The starting design is a 93-residue helical minibinder set against the ricin B-type lectin domain of probable alpha-galactosidase A from Aspergillus terreus. All structures and effects are computed rather than measured, with each comparison resting on a prediction model's score for the interface.

Target sequence: RVDAVSTGIVFNTASGNCLTGDAAGVGFAPCTGGEKQIWQVRGSELRPLSLLGECLTADGTRLSLRPCAGDEAQMWSYHISGNLKSGHEGGCLTEGHGVASCGWELNSQVFGLPSGVRVSG

Starting binder sequence: SENEVSMEEVKLLERLFPRAVEEILKKLREEGADEKELDDIRAFGEAARPIVENDSLSDEEKKQKLLKIIMEDKKHRMNFFRVKNQARYIAQQ

The binder lays helix 4 across a surface made mostly of loops. Its F81 meets target F11, T13 and G112, its N85 hydrogen-bonds to target Y78 and the neighbouring backbone, and its Y89 rests against target I80, S120 and G121. Helix 1 and the N-terminal loop add flanking contacts. Each mutant is made from, and compared with, the working design, meaning the best so far.

## Mutant 1: R82L

R82L, in helix 4, leaves the score about the same and is not kept. Leucine gives up arginine's hydrogen bond to the backbone of target S81 and lies against target I80, S81 and W104 in a different pose. Nonpolar contact may offset the lost bond.

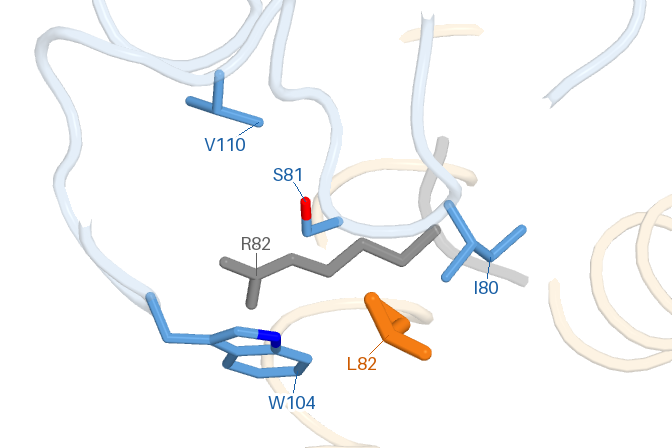
R82L near target I80, S81, W104 and V110, with the old side chain gray, the new one orange and target residues blue. Throughout, dashed lines are the polar contacts of just the one model drawn; the text goes by what most predictions agree on, which may be fewer bonds.

## Mutant 2: E9D, D34S, K84R

Together, E9D, D34S and K84R are superior by the score and enter the working design. In helix 4, R84 hydrogen-bonds to the backbone of target L113, where lysine had no lasting partner, and binder E8 and R88 gain bonds to target S115. D9 only grazes the target and S34 makes no stable contact. The added bonds plausibly help, but this mutant cannot apportion credit.

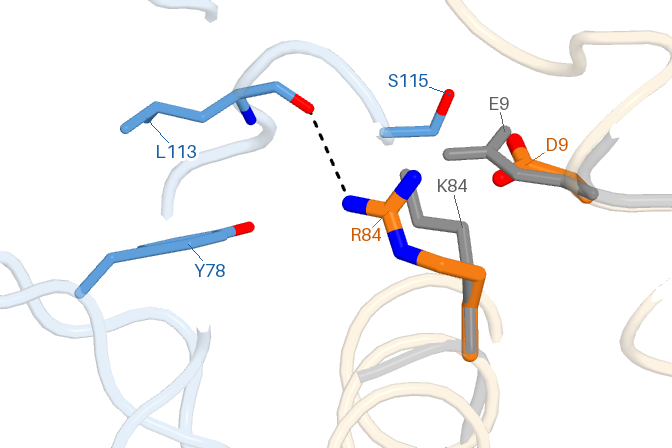
K84R and E9D with target Y78, L113 and S115.

## Mutant 3: E31M, Y89L, Q92D

E31M, Y89L and Q92D score about level with the working design, which stands. M31 in helix 1 settles against target W104, while in helix 4 the smaller L89 loses most of tyrosine's packing and D92 lets go of target R118 and V119. Gain and loss may cancel, or these contacts may matter little.

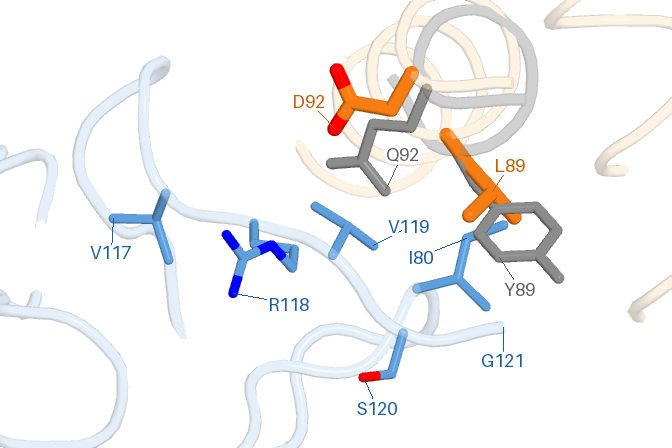
Y89L and Q92D beside target I80 and V117 through G121.

## Mutant 4: N3Q, E8A, F17L

The mutant bearing N3Q, E8A and F17L is inferior by the score and is dropped. Q3 still meets target I9, but A8 in helix 1 cannot make glutamate's hydrogen bond to target S115. Binder position 17 lies off the interface and could act through the fold. Packing on target I80, W104 and V110 also lessens, leaving no single clear cause.

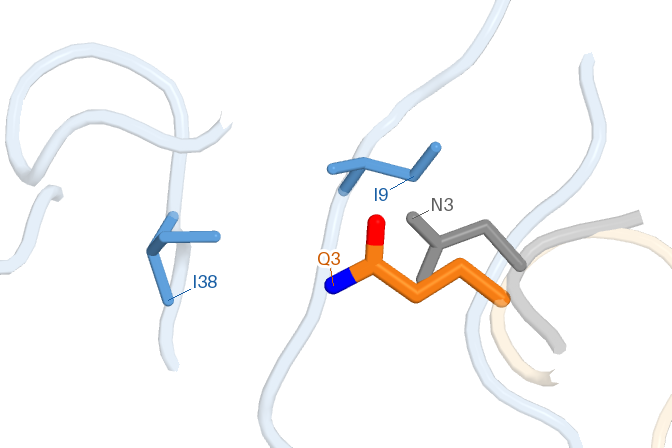
N3Q with target I9 and I38.

## Mutant 5: K36E, K63F, K74P

The score hardly moves with K36E, K63F and K74P, and none is retained. Only P74, in helix 4, engages the target, sitting more closely on A14 than lysine does. Binder E8 loses its bond to target S115 as binder N3 gains bonds there, perhaps an even exchange.

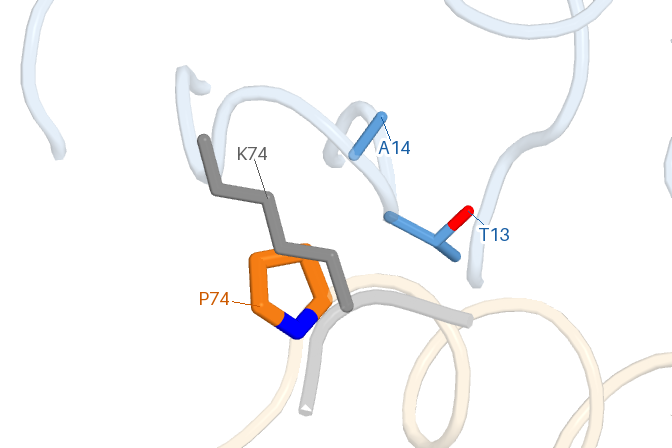
K74P beside target T13 and A14.

## Mutant 6: Q86M

Q86M is about equivalent by the score, so glutamine stays. Both side chains reach from helix 4 to target I80, suggesting that glutamine already supplies the packing this isoleucine needs.

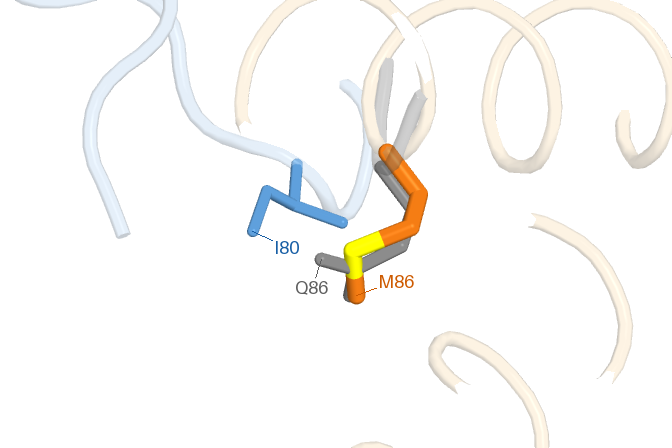
Q86M next to target I80.

## Mutant 7: D9E

Restoring glutamate in helix 1 with D9E is slightly inferior by the score, and aspartate remains. The longer side chain loses a glancing contact with target S115, while binder R84 and R88 lose their bonds to the backbone of target L113 and S115. Since charge is unchanged, the shorter acid may simply fit better beside this loop.

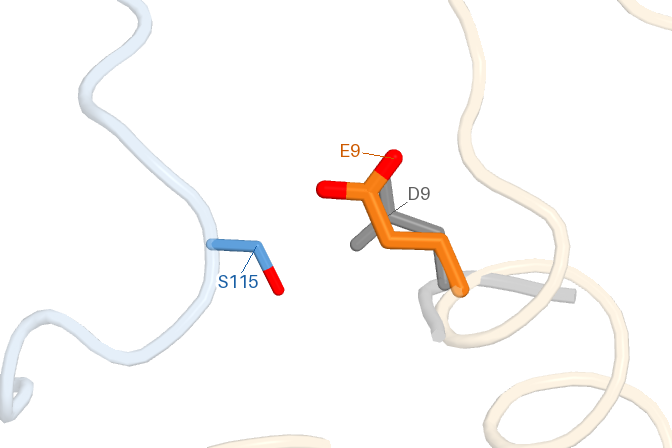
D9E near target S115.

## Mutant 8: E4L

E4L, in the N-terminal loop, proves superior by the score and is carried forward. Both residues lie against target F11, but leucine offers the aromatic ring a nonpolar surface without a charge that needs water. That match probably explains the gain, which comes although binder N3 leaves target I9.

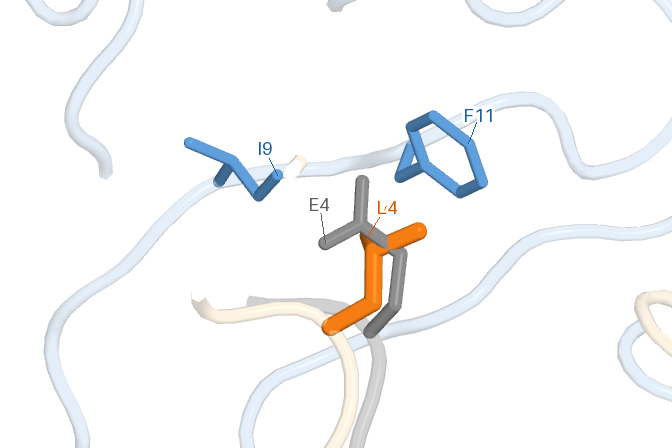
E4L with target I9 and F11.

## Mutant 9: L28Y, S34R, Q92W

With L28Y, S34R and Q92W, the design is far inferior by the score, and all are discarded. Beforehand, L28 touches target W104, S34 brushes target E105, and Q92 holds target R118 and V119. The mutant cannot be placed reliably, so its contacts cannot explain the loss.

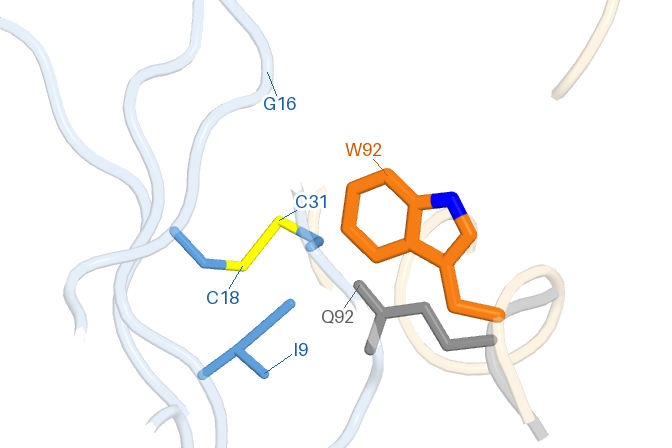
Q92W, with the old binder laid onto the new pose, and target I9, G16, C18 and C31.

## Mutant 10: L66F, F81Y, N85F

L66F, F81Y and N85F make a far inferior design by the score and are set aside. Its placement is uncertain, so any explanation is inference. Phenylalanine cannot reproduce the bonds from N85 to target Y78 and the backbone of H79 and I80, while Y81 adds a hydroxyl to a ring that lay against target F11, T13 and G112. L66F, away from the interface in helix 3, could disturb the fold.

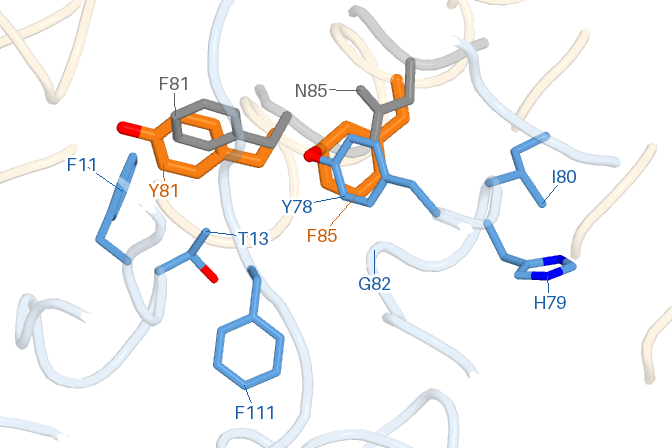
N85F and F81Y with target F11, T13, Y78, H79 and I80.

## Mutant 11: E37Y, M78A, R82M

By the score, the combination of E37Y, M78A and R82M is far inferior, and it goes no further. Y37 in helix 2 gains a bond to the backbone of target W104, but A78 scarcely reaches target V110, and M82 loses arginine's bonds to target S81 and W104. Because R82L is tolerated, the missing bulk at binder position 78 is a reasonable, unproven suspect.

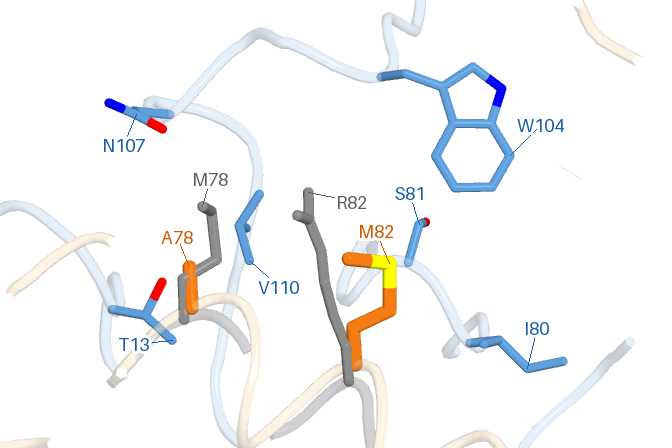
R82M and M78A among target T13, I80, S81, W104 and V110.

## Mutant 12: L28W, R88L, Q92Y

L28W, R88L and Q92Y roughly tie with the working design and are not adopted. W28 spans target S81 and W104, and L88 exchanges target G116 for S115 while keeping V119. Y92 bonds to target R118 in place of the V119 backbone. These sites appear to accept quite different side chains.

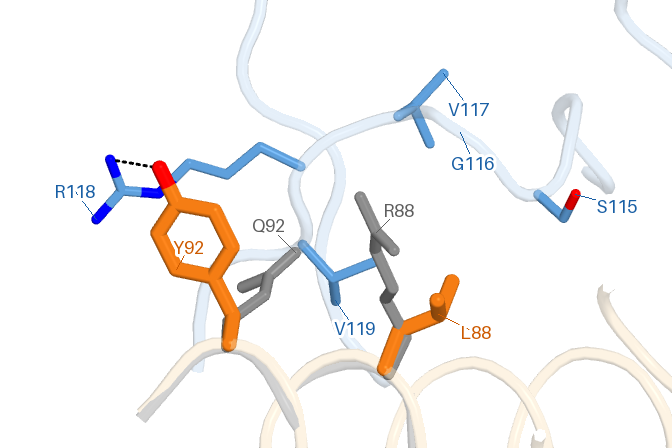
R88L and Q92Y along target S115 through V119.

## Mutant 13: R88T

The helix 4 substitution R88T is superior by the score and joins the working design. Threonine keeps the contact with target V119 but gives up arginine's bond to the backbone of target G116. A compact side chain may suit this loop, though the contacts do not settle why. Binder E37 also parts from the like-charged target E105, but that relief accompanies earlier neutral mutants too.

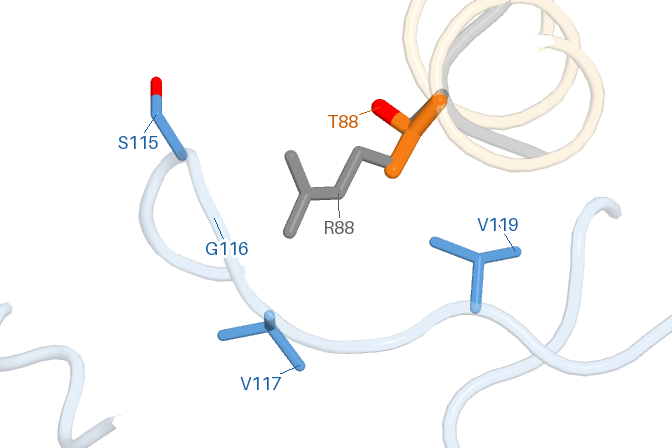
R88T with target S115, G116, V117 and V119.

## Mutant 14: R82Y

R82Y is neither superior nor inferior by the score, and arginine stays. Tyrosine trades bonds to the backbone of target S81 and W104 for packing against target I80 and S81. As with leucine, nonpolar contact seems an adequate replacement.

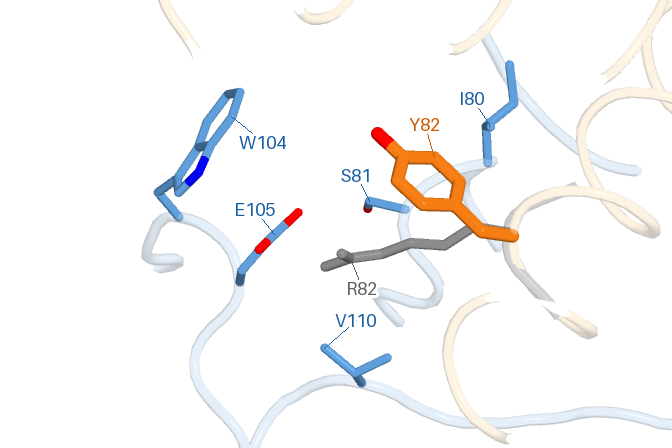
R82Y among target I80, S81, W104, E105 and V110.

## Mutant 15: L28A

L28A, in helix 1, makes little difference to the score and is not taken up. Alanine still reaches target W104, which gains binder E31 as a neighbour while losing binder A33 and E37. Leucine's bulk appears dispensable.

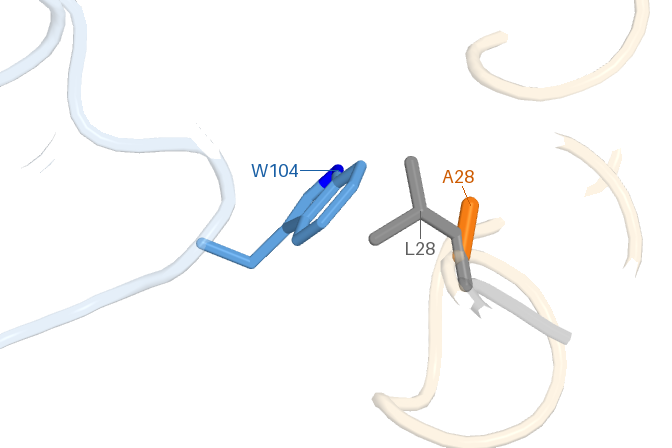
L28A beside target W104.

## Mutant 16: E2L, L28A, E37L

Combining E2L, L28A and E37L gives a mutant superior by the score, which becomes the working design. L2 lies against target F11 and C31, where glutamate had no stable contact. L37 touches target W104 and E105 without bringing a second negative charge to that loop, and binder E31 gains a bond to W104. Since L28A alone is neutral, the new leucines probably supply the gain, in unknown shares.

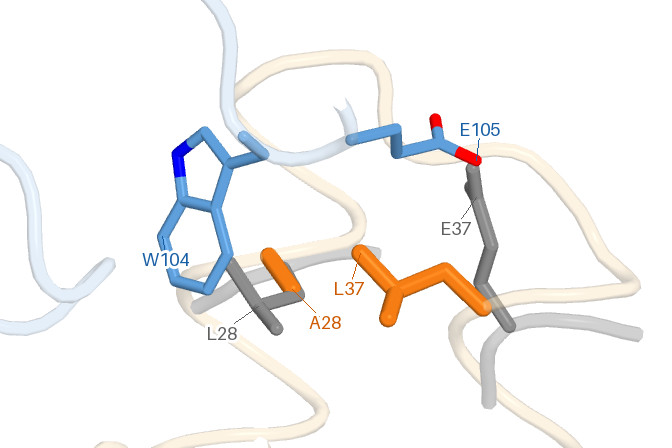
E37L and L28A with target W104 and E105.

## Mutant 17: F81H, R84K, N85F

F81H, R84K and N85F, all in helix 4, are together far inferior by the score and are rejected. H81 touches target F11 and T13 but loses G112, and K84 lacks arginine's bond to the backbone of target L113. F85 still meets target Y78 and V119, without the bonds to Y78 and H79. N85F now features in two large losses, which implicates it without isolating it.

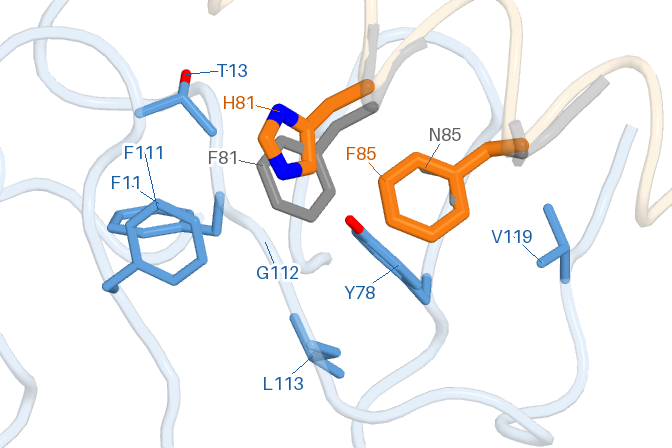
N85F and F81H with target F11, T13, Y78, G112 and V119.

## The resulting design and the target's preferences

Mutant 16 is the best overall, far superior to the start by the score and with a confidently predicted interface. It carries E2L, E4L, E9D, L28A, D34S, E37L, K84R and R88T.

Final binder sequence: SLNLVSMEDVKLLERLFPRAVEEILKKAREEGASEKLLDDIRAFGEAARPIVENDSLSDEEKKQKLLKIIMEDKKHRMNFFRVRNQATYIAQQ

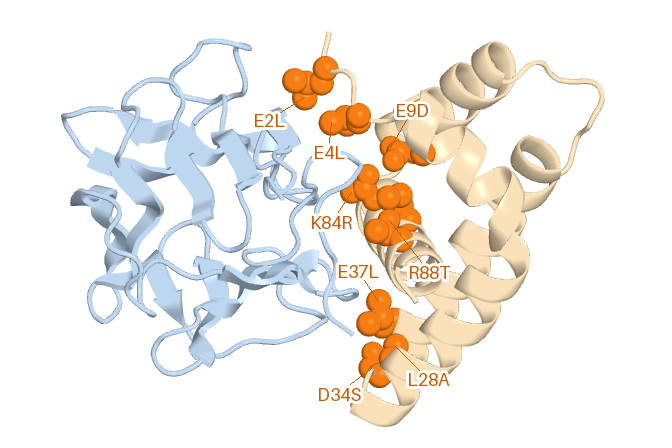
The final complex, with the target pale blue, the binder pale orange and side chains that differ from the start as orange spheres.

The predictions favor an interface carried by binder helix 4: methionine at 78 against target V110, phenylalanine at 81 against target T13 and G112, arginine at 84 reaching the backbone of target L113, and asparagine at 85 bonding to target Y78 and H79. The evidence for these comes from grouped substitutions, so their individual weights are uncertain.

Around that core, they favor leucines at binder positions 2 and 4 beside target F11, a short acid at 9 near target S115, leucine at 37 beside target W104 and E105, and a compact threonine at 88 on target V119. Binder positions 28, 82 and 86 tolerate some variety. For predicted binding, the changes to avoid are acids facing target F11 or at binder position 37, and combinations that shrink M78, alter F81 or strip the hydrogen bonds from R84 and N85.